# An antibody Fv against a YopX domain protein

We started with an antibody Fv lying across a largely β-stranded, acidic face of its target, a YopX protein domain-containing protein from Bacillales. The structures were computed, not measured, so every effect on binding is a prediction.

Target: MKNIKILKKGHVLENGSLFDETFGYGGDEYDSFIVQYDQEGTEHLFTGIIYDCYENGNLASYYVVKDGIKHGEMVQYYLNGQVKEIKYLNNNLLEGPQKE

Starting design: VH: DVQLQESGPSLVKPSQTLSLTCSVTGDSSTIYGLSWIRKFPGNRLEYMGYVRYKGDTYYNPSLKSRISITRDTSKNQYYLDLNSVTTEDTATYYCANKQLNYWGQGTLVTVSA VL: DIVLTQSPATLSVTPGNSVSLSCRASQSVNDNVHWYQQKSHESPRLLIKAAFSLHSGIPSRFSGSGSGTDFTLSINSVETEDFGMYFCQQQFDKESTFGGGTKLEIK

Modelled complex:
């Protein structure tokens, strides 16, 4: 059995970002990347951890982003805090339709 | 804390230009671009295009020869012009931010002779 | 161009039961599918971002799943306020498209 490593919830909440109104999709002519907007509306490719929470504040999900592309683990939690699903993404999946 | 509101005519004749305004009030700092979407009778939604805060545009290819989306950042207003309308352009028109998480209330525009 | 096919077109449910709504893309869109609710006389409301991410303020009974071409919106224990139209939207490239919608109605 492979040891699946995911971040601790405390680390995510301390070091990650909520996907709020400062985030969106853009960065190229196809709006392909996760970006964060500055005060002048300029799009910047995001690198870091993005998370979302349930209404009660419990962590609902997180994922890792590198240069605007989901790259690494994506974790979903049930409302009770148990892990619901873990996925791993390779940024090569975002480069085009003819992937191996 | 941001509000979007569409305004403009509710009736337009065929072959005319449909012109709508989206006014942004409240905390406009959360608006980094503005999209127009329309809902046809029968509940079909169509993404029409957007303008970024910096001025870049994207237009749905099906509308590209007829559509113009512009902005006046000093007034916090965004504009839709759709040329040469037909009865098939009858729809409820919405403005929304580029991320589609803030929507205006929508305005019904009827195109009829 | 990417076509999103939503099924069923209409779904009748008794409040308290759970439902799943389907959205299928004509080609892979990775996880760039978003879900919206539109009640009568209201504007669309964002529910789910990027296939699974719950939008701020949306009740936890809503959840999303899927990737590639097949996506699902699930509503656990439907409440009377949940009736209305549900749309999926893809934003894989700048050519954004919506699905045809699913009407959720009281049984």
């Amino acid at each position: 059995m492979k040891n699946i490593k995911i971040l601790k919830k405390g680390h995510v909440l301390e070091n990650g970002s909520l996907f709020d109104e400062t985030f969106g999709y853009g960065g190229d002519e196809y709006d392909s990347f996760i970006v964060q907007y500055d005060q002048e509306g300029t799009e910047h490719l995001f690198t870091g951890i993005i998370y979302d929470c349930y209404e009660n504040g419990n962590l609902a999900s997180y994922y890792v982003v590198k240069d605007g592309i989901k790259h690494g683990e994506m974790v979903q939690y049930y409302l009770n805090g148990q892990v619901k699903e873990i996925k791993y993404l390779n940024n090569n999946l975002l480069e085009g339709p003819q992937k191996e | 804390d941001v509000q979007l509101q569409e305004s403009g005519p509710s009736l337009v004749k065929p072959s005319q230009t449909l012109s709508l305004t989206c006014s942004v009030t409240g905390d406009s700092s959360t608006i980094y671009g503005l999209s127009w979407i329309r809902k046809f009778p029968g509940n079909r939604l169509e993404y029409m295009g957007y303008v970024r805060y910096k001025g870049d545009t994207y237009y749905n290819p099906s509308l590209k020869s007829r559509i113009s989306i512009t902005r006046d950042t000093s007034k916090n207003q965004y504009y839709l012009d759709l040329n040469s309308v037909t009865t098939e352009d009858t729809a409820t028109y919405y403005c929304a931010n580029k991320q589609l998480n803030y929507w205006g209330q929508g305005t019904l525009v009827t195109v009829s002779a | 161009d990417i076509v999103l096919t939503q099924s069923p077109a209409t779904l009748s449910v008794t409040p308290g039961n759970s439902v799943s709504l389907s959205c299928r893309a004509s080609q892979s869109v990775n996880d760039n599918v978003h879900w919206y609710q539109q009640k009568s006389h209201e504007s669309p409301r964002l529910l789910i971002k990027a296939a699974f991410s719950l939008h701020s303020g949306i009740p936890s009974r809503f959840s999303g799943s899927g990737s590639g071409t097949d996506f699902t919106l699930s509503i656990n224990s439907v409440e009377t306020e949940d009736f209305g139209m549900y749309f999926c939207q893809q934003q894989f490239d700048k050519e954004s498209t919506f699905g045809g919608g699913t009407k959720l109605e009281i049984k």

Numbering runs sequentially along each chain, without an antibody scheme.

VH faced the target's carboxylates. VH R52 and K98 formed salt bridges with target D31, R52 also reached target E43, and VH T30 and Y102 met target E21. VH Q99 hydrogen-bonded to the target backbone at E21 and F23. Alongside, VL F52 lay over target Y63, M74 and Q76, while VL D31 paired with target K70 and VL K49 with target D52.

## 1. VH Y32→W

There was reason to expect that VH Y32→W made binding neither stronger nor weaker. Like the tyrosine, this CDR-H1 tryptophan rested against target Y37 and G41. It added a hydrogen bond to the target's E21 backbone, but VL H34 lost touch with target Y25, perhaps cancelling the gain. We kept the starting design.

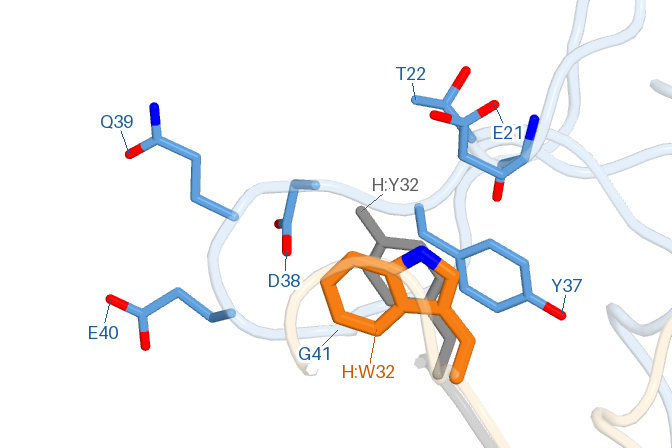
VH Y32→W near target E21, Y37 and G41, with the old side chain gray, the new one orange and target residues blue. These views use one predicted model apiece and draw its polar contacts as dashes; the discussion ignores those that don't recur across predictions.

## 2. VL F52→M + D93→F

With VL F52→M + D93→F, the Fv was expected to bind about as tightly. In CDR-L2, methionine kept target M74 and Q76, traded Y63 for K87, and made a backbone hydrogen bond to Q76. In CDR-L3, phenylalanine leaned on target Y30 as aspartate had. Neither was carried forward.

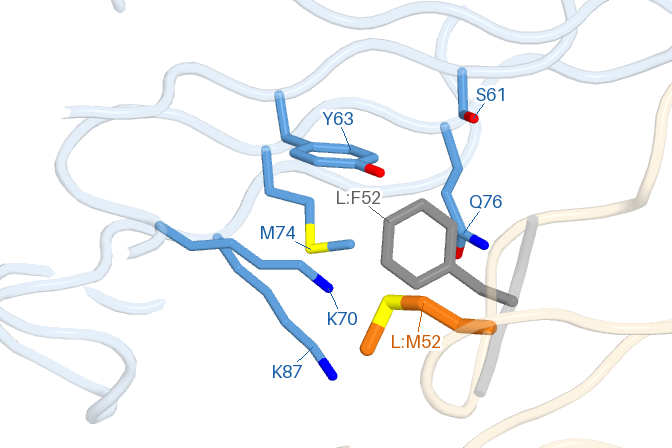
VL F52→M beside target Y63, M74, Q76 and K87.

## 3. VL N30→Y + D31→N

When VL N30→Y + D31→N was introduced, the predicted complex was far weaker, and we set it aside. In CDR-L1, N30 had only grazed target L93, whereas D31 had formed a salt bridge with target K70. Losing that charge is a plausible cause, but the mutant could not be placed reliably, so its contacts offered no explanation.

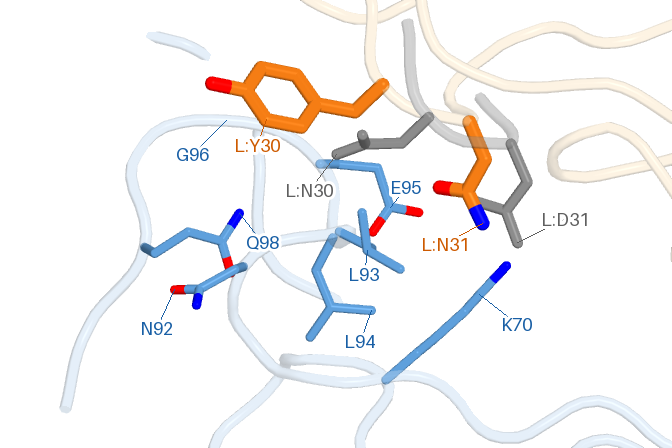
VL N30→Y + D31→N near target K70, N92 and L93.

## 4. VH T30→R

There was reason to expect that VH T30→R strengthened binding, and this mutant became the running best. Threonine in CDR-H1 had simply rested against target E21. Arginine kept that contact and added a salt bridge, which probably explained the gain, although VL D93 drew away from target Y30.

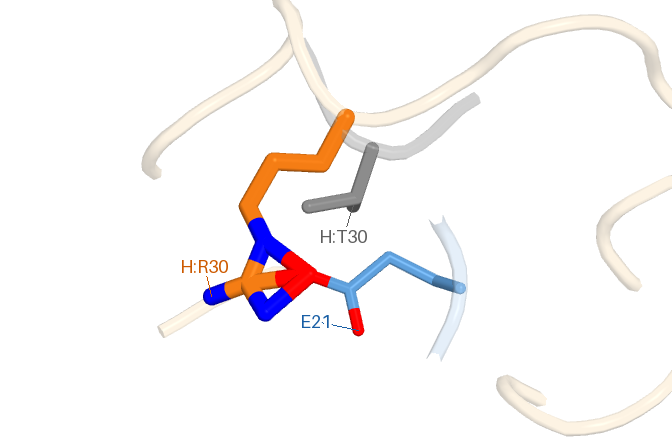
VH T30→R beside target E21.

## 5. VL L54→I

With VL L54→I, the Fv was expected to bind more tightly, and this substitution joined VH R30 in the running best. Both isomers sat against target Y54 from CDR-L2, while VH K54 settled against target T42 in the mutant. The β-branched shape may have fitted better, but the contacts did not show why.

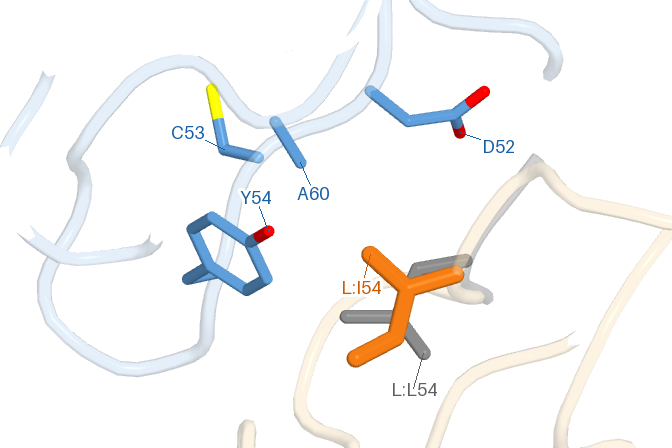
VL L54→I near target D52, C53 and Y54.

## 6. VH Q99→N + VL D93→S

When VH Q99→N + VL D93→S was introduced, the modelled complex was weaker, so the running best stood. Glutamine in CDR-H3 had hydrogen-bonded to the target backbone at E21 and F23. Asparagine, one methylene shorter, held only F23. VL position 93 merely brushed target Y30 either way, making the shortened reach the likelier cause.

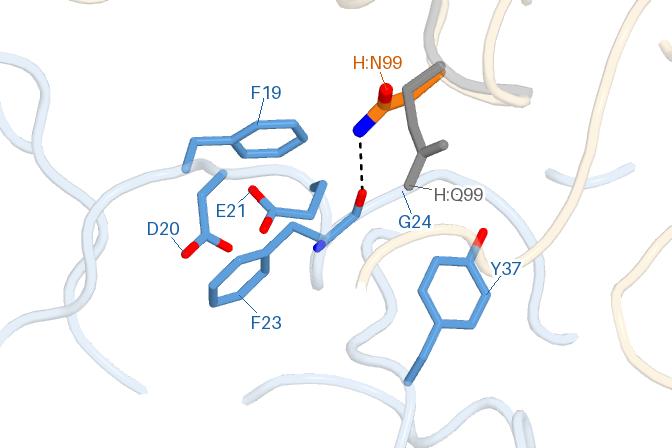
VH Q99→N near target E21, F23 and G24.

## 7. VH R30→T + VL K49→L

There was reason to expect that VH R30→T + VL K49→L left binding about the same, and we kept neither. The reversion removed the salt bridge to target E21. The framework leucine stayed against target F19 but gave up the bridge to target D52, which instead gained a backbone hydrogen bond with VL I54. Perhaps that compensated, or perhaps these bridges were worth less than they looked.

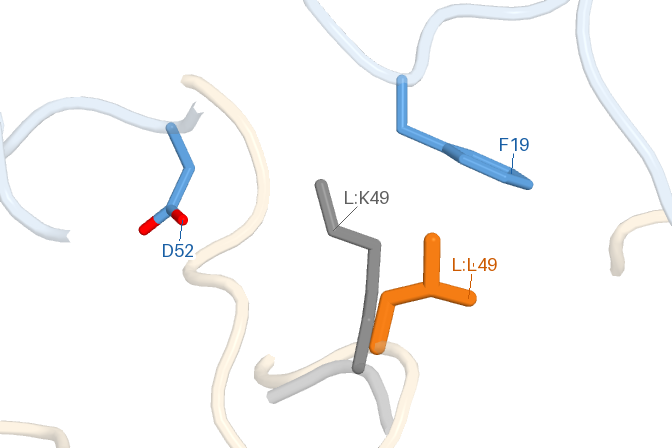
VL K49→L beside target F19 and D52.

## 8. VL S53→R

With VL S53→R, the Fv was expected to bind far less tightly, and the serine stayed. In the running best, this CDR-L2 residue only skimmed target D52, S61 and Y63. Arginine lay against target Y63 and hydrogen-bonded to it and to Y25, while VL F52 lost target S61. Despite the new bonds, a long, charged side chain probably crowded the site.

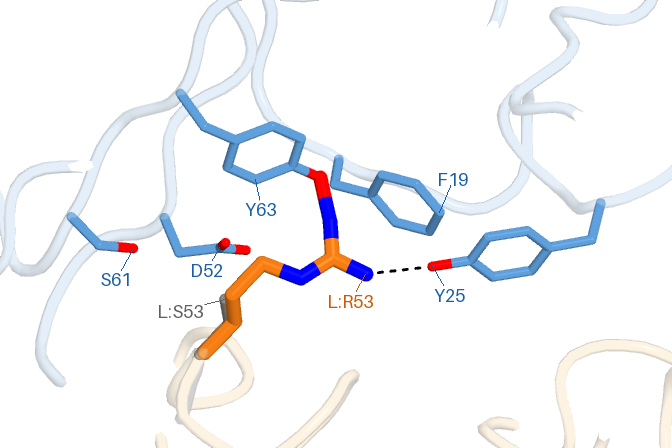
VL S53→R among target Y25, D52, S61 and Y63.

## 9. VH N101→F + VL E95→P

When VH N101→F + VL E95→P was introduced, the predicted complex was far tighter, and both substitutions entered the running best. In CDR-H3, asparagine had hardly reached target E21, whereas phenylalanine spread across F19, D20 and E21. VL position 95 made no lasting target contact before or after, but its neighbour VL K94 came against target D31, and VH Y32 shifted from target G41 to E21 and T22.

The ring may have buried more surface, while proline may have stiffened CDR-L3 and helped by removing a negative charge. Neither was tested alone, so the credit belonged to the pair.

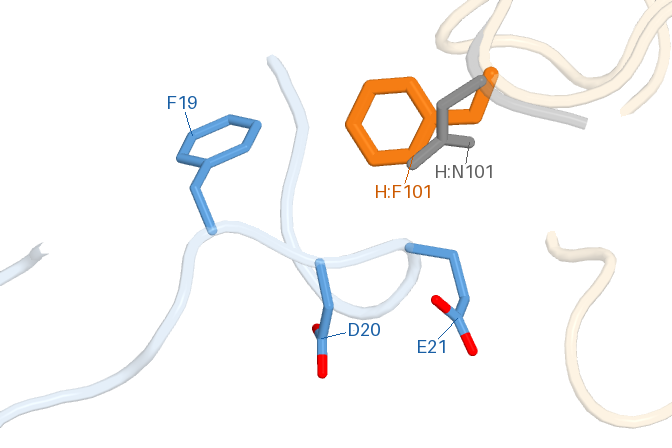
VH N101→F beside target F19, D20 and E21.

## 10. VL N30→V

There was reason to expect that VL N30→V made little difference to binding. The asparagine now had no persistent target partner, and valine only grazed target N92. This position apparently lay at the edge of the interface, and we left it unchanged.

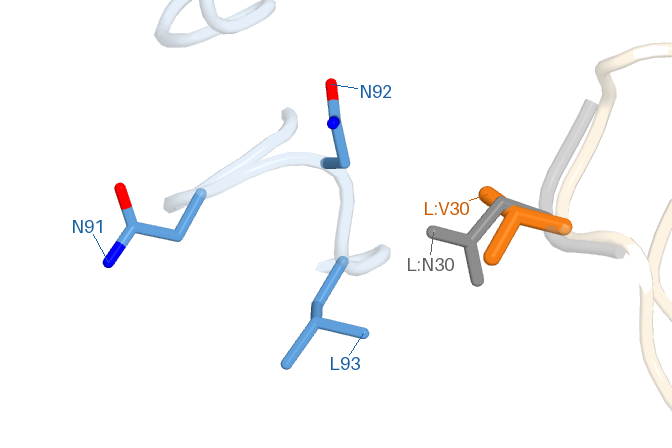
VL N30→V near target N91, N92 and L93.

## 11. VH K54→S + VL N30→L

With VH K54→S + VL N30→L, the Fv was expected to bind about as tightly, so the running best held. The CDR-H2 lysine had touched target G41 and hydrogen-bonded to T42, and serine did neither. At VL position 30, leucine stayed as detached from the target as asparagine.

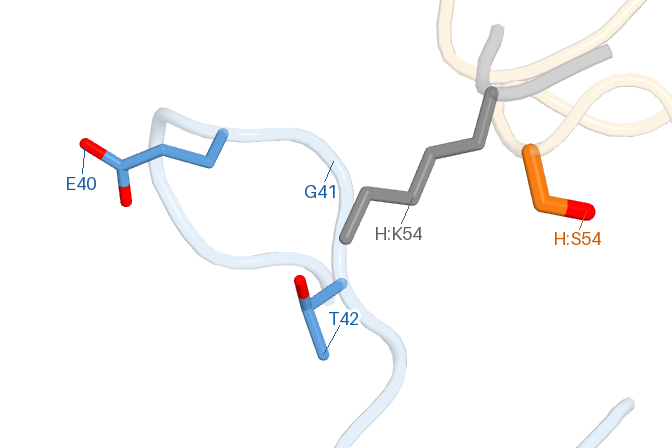
VH K54→S near target E40, G41 and T42.

## 12. VL S53→D

When VL S53→D was introduced, the modelled complex was weaker, and we kept serine. Where serine had made only glancing contact, aspartate pressed against target Y63 and formed a salt bridge with K70. VL S56 and G57 gained hydrogen bonds too, but VL F52 lost target S61, Y63 and Q76. Both charges had now disturbed F52, suggesting that position 53 suited a small, neutral residue.

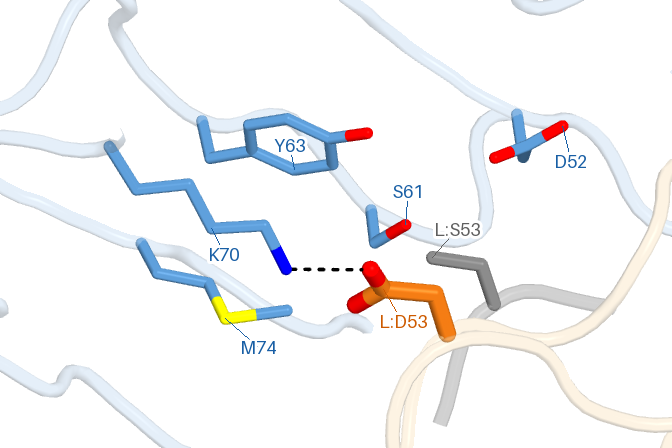
VL S53→D among target D52, S61, Y63 and K70.

## 13. VH Y32→L + VL D31→Y

There was reason to expect that VH Y32→L + VL D31→Y weakened binding, and neither was retained. Leucine kept target Y37 but lost the ring's contacts with E21 and T22. The new VL tyrosine exchanged the salt bridge with target K70 for contact with M74 and L89. VH K98 also gave up its bridge to target D31 and hydrogen-bonded to Y37. Any of these losses could have contributed.

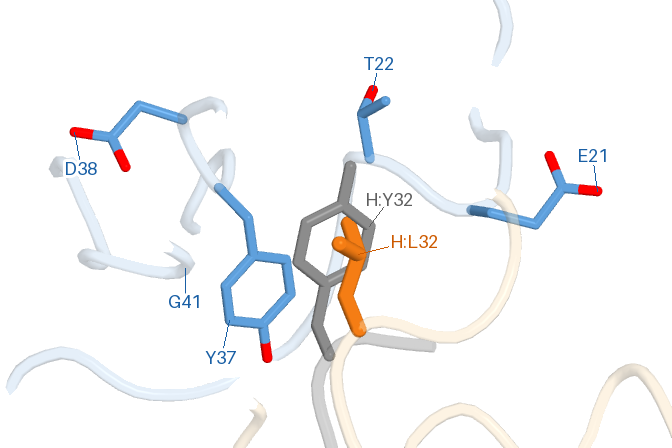
VH Y32→L near target E21, T22 and Y37.

## 14. VH Y53→R

With VH Y53→R, the Fv was expected to bind about as tightly, and the tyrosine stayed. In CDR-H2, its ring had rested against target E40. Arginine formed no salt bridge there, instead touching target G41 and hydrogen-bonding to the Q39 backbone. That appeared to be an even exchange.

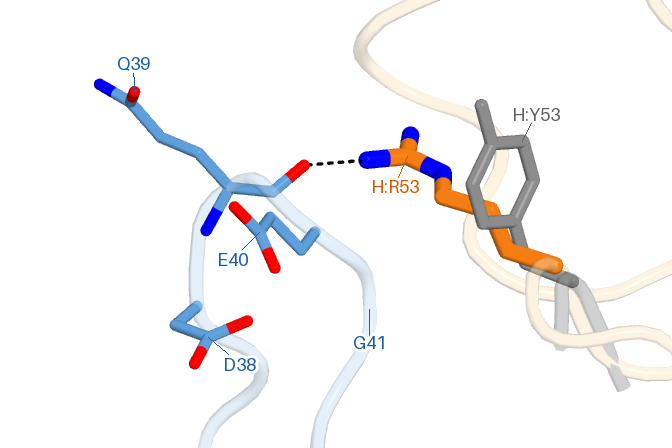
VH Y53→R beside target Q39, E40 and G41.

## 15. VH K98→F + VL F52→L

When VH K98→F + VL F52→L was introduced, the predicted complex was far weaker, and the running best stood. The CDR-H3 lysine had bridged to target D31 and hydrogen-bonded to the Y25 backbone. Phenylalanine could do neither and only skimmed target Y25 and Y37. The VL leucine kept target M74 and made a backbone hydrogen bond to Q76, but lost S61 and Y63. Since methionine had been tolerated there in an earlier pair, the lysine was the stronger suspect, though it was not isolated.

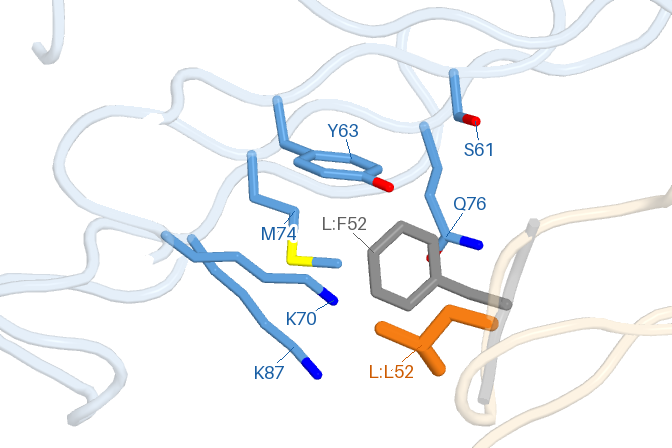
VL F52→L beside target S61, Y63, M74 and Q76.

## 16. VH K54→S

There was reason to expect that VH K54→S alone left binding about the same, and it was not adopted. Its contacts with target G41 and T42 disappeared again. VH Y32 and Y53 moved against G41, while VH R52 eased away from target E43 and hydrogen-bonded to the D28 backbone. The lysine seemed dispensable, perhaps because its neighbours could adjust.

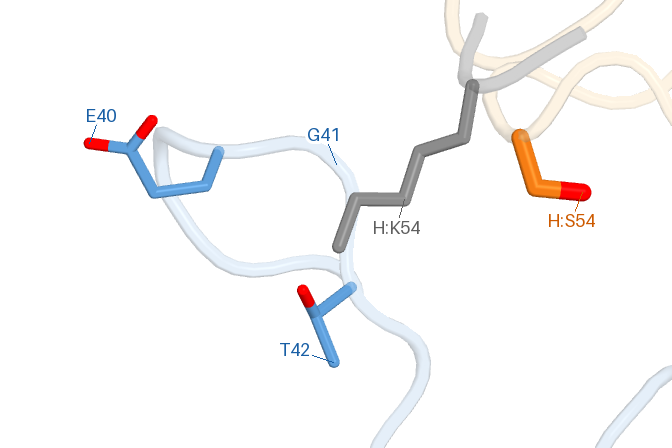
VH K54→S near target E40, G41 and T42.

## 17. VH Q99→Y + VL K94→R

With VH Q99→Y + VL K94→R, the Fv was expected to bind far less tightly, and we kept neither. Tyrosine lay against target G24, Y25 and Y37, hydrogen-bonding to Y37 and the Y25 backbone, but abandoned glutamine's bonds to the E21 and F23 backbone. In CDR-L3, arginine kept the hydrogen bond to the target's E29 backbone but lost lysine's contact with Y30 and salt bridge with D31. Either substitution could have been responsible.

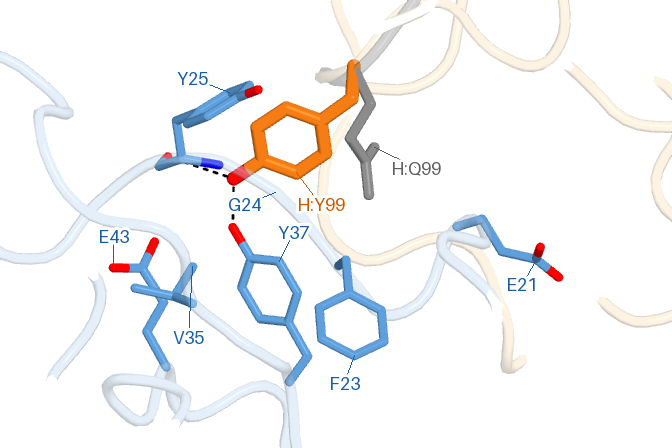
VH Q99→Y among target E21, F23, G24, Y25 and Y37.

## What this target wants from a binder

The overall best was the mutant from trial 9, carrying VH T30→R + N101→F and VL L54→I + E95→P. It was predicted to bind far more tightly than the starting design, with a confidently modelled interface.

Final design: VH: DVQLQESGPSLVKPSQTLSLTCSVTGDSSRIYGLSWIRKFPGNRLEYMGYVRYKGDTYYNPSLKSRISITRDTSKNQYYLDLNSVTTEDTATYYCANKQLFYWGQGTLVTVSA VL: DIVLTQSPATLSVTPGNSVSLSCRASQSVNDNVHWYQQKSHESPRLLIKAAFSIHSGIPSRFSGSGSGTDFTLSINSVETEDFGMYFCQQQFDKPSTFGGGTKLEIK

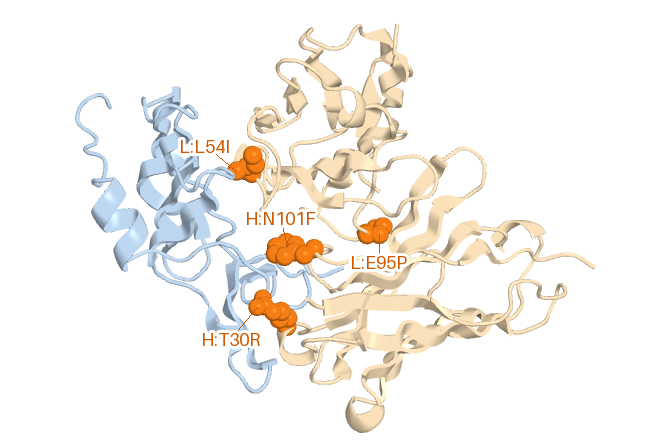
The final complex, with the target pale blue, the binder pale orange and side chains that differ from the start as orange spheres.

The predictions favored covering the target's F19–T22 loop with aromatic rings at VH 32, 101 and 102, with F101 supported only together with VL P95. Arginine at VH 30 suited target E21, though a double mutant lacking it held level. Glutamine at VH 99 appeared to have the right reach for the nearby target backbone.

Around target D31, the favored designs kept VH R52, VH K98 and VL K94 as positive partners, with VH Y50 adding a hydrogen bond. On the VL side, they kept aspartate at 31 facing target K70, a sizeable nonpolar residue at 52 over target M74 and Q76, serine at 53, and isoleucine at 54 against target Y54.

VH 53 and 54 tolerated the substitutions tried, as did VL 30 with valine or leucine. The predictions disfavored either charge at VL 53, and every pair that replaced VH K98, VH Q99 or VL D31. Above all, they did not favor new contacts won by displacing those the interface already relied on.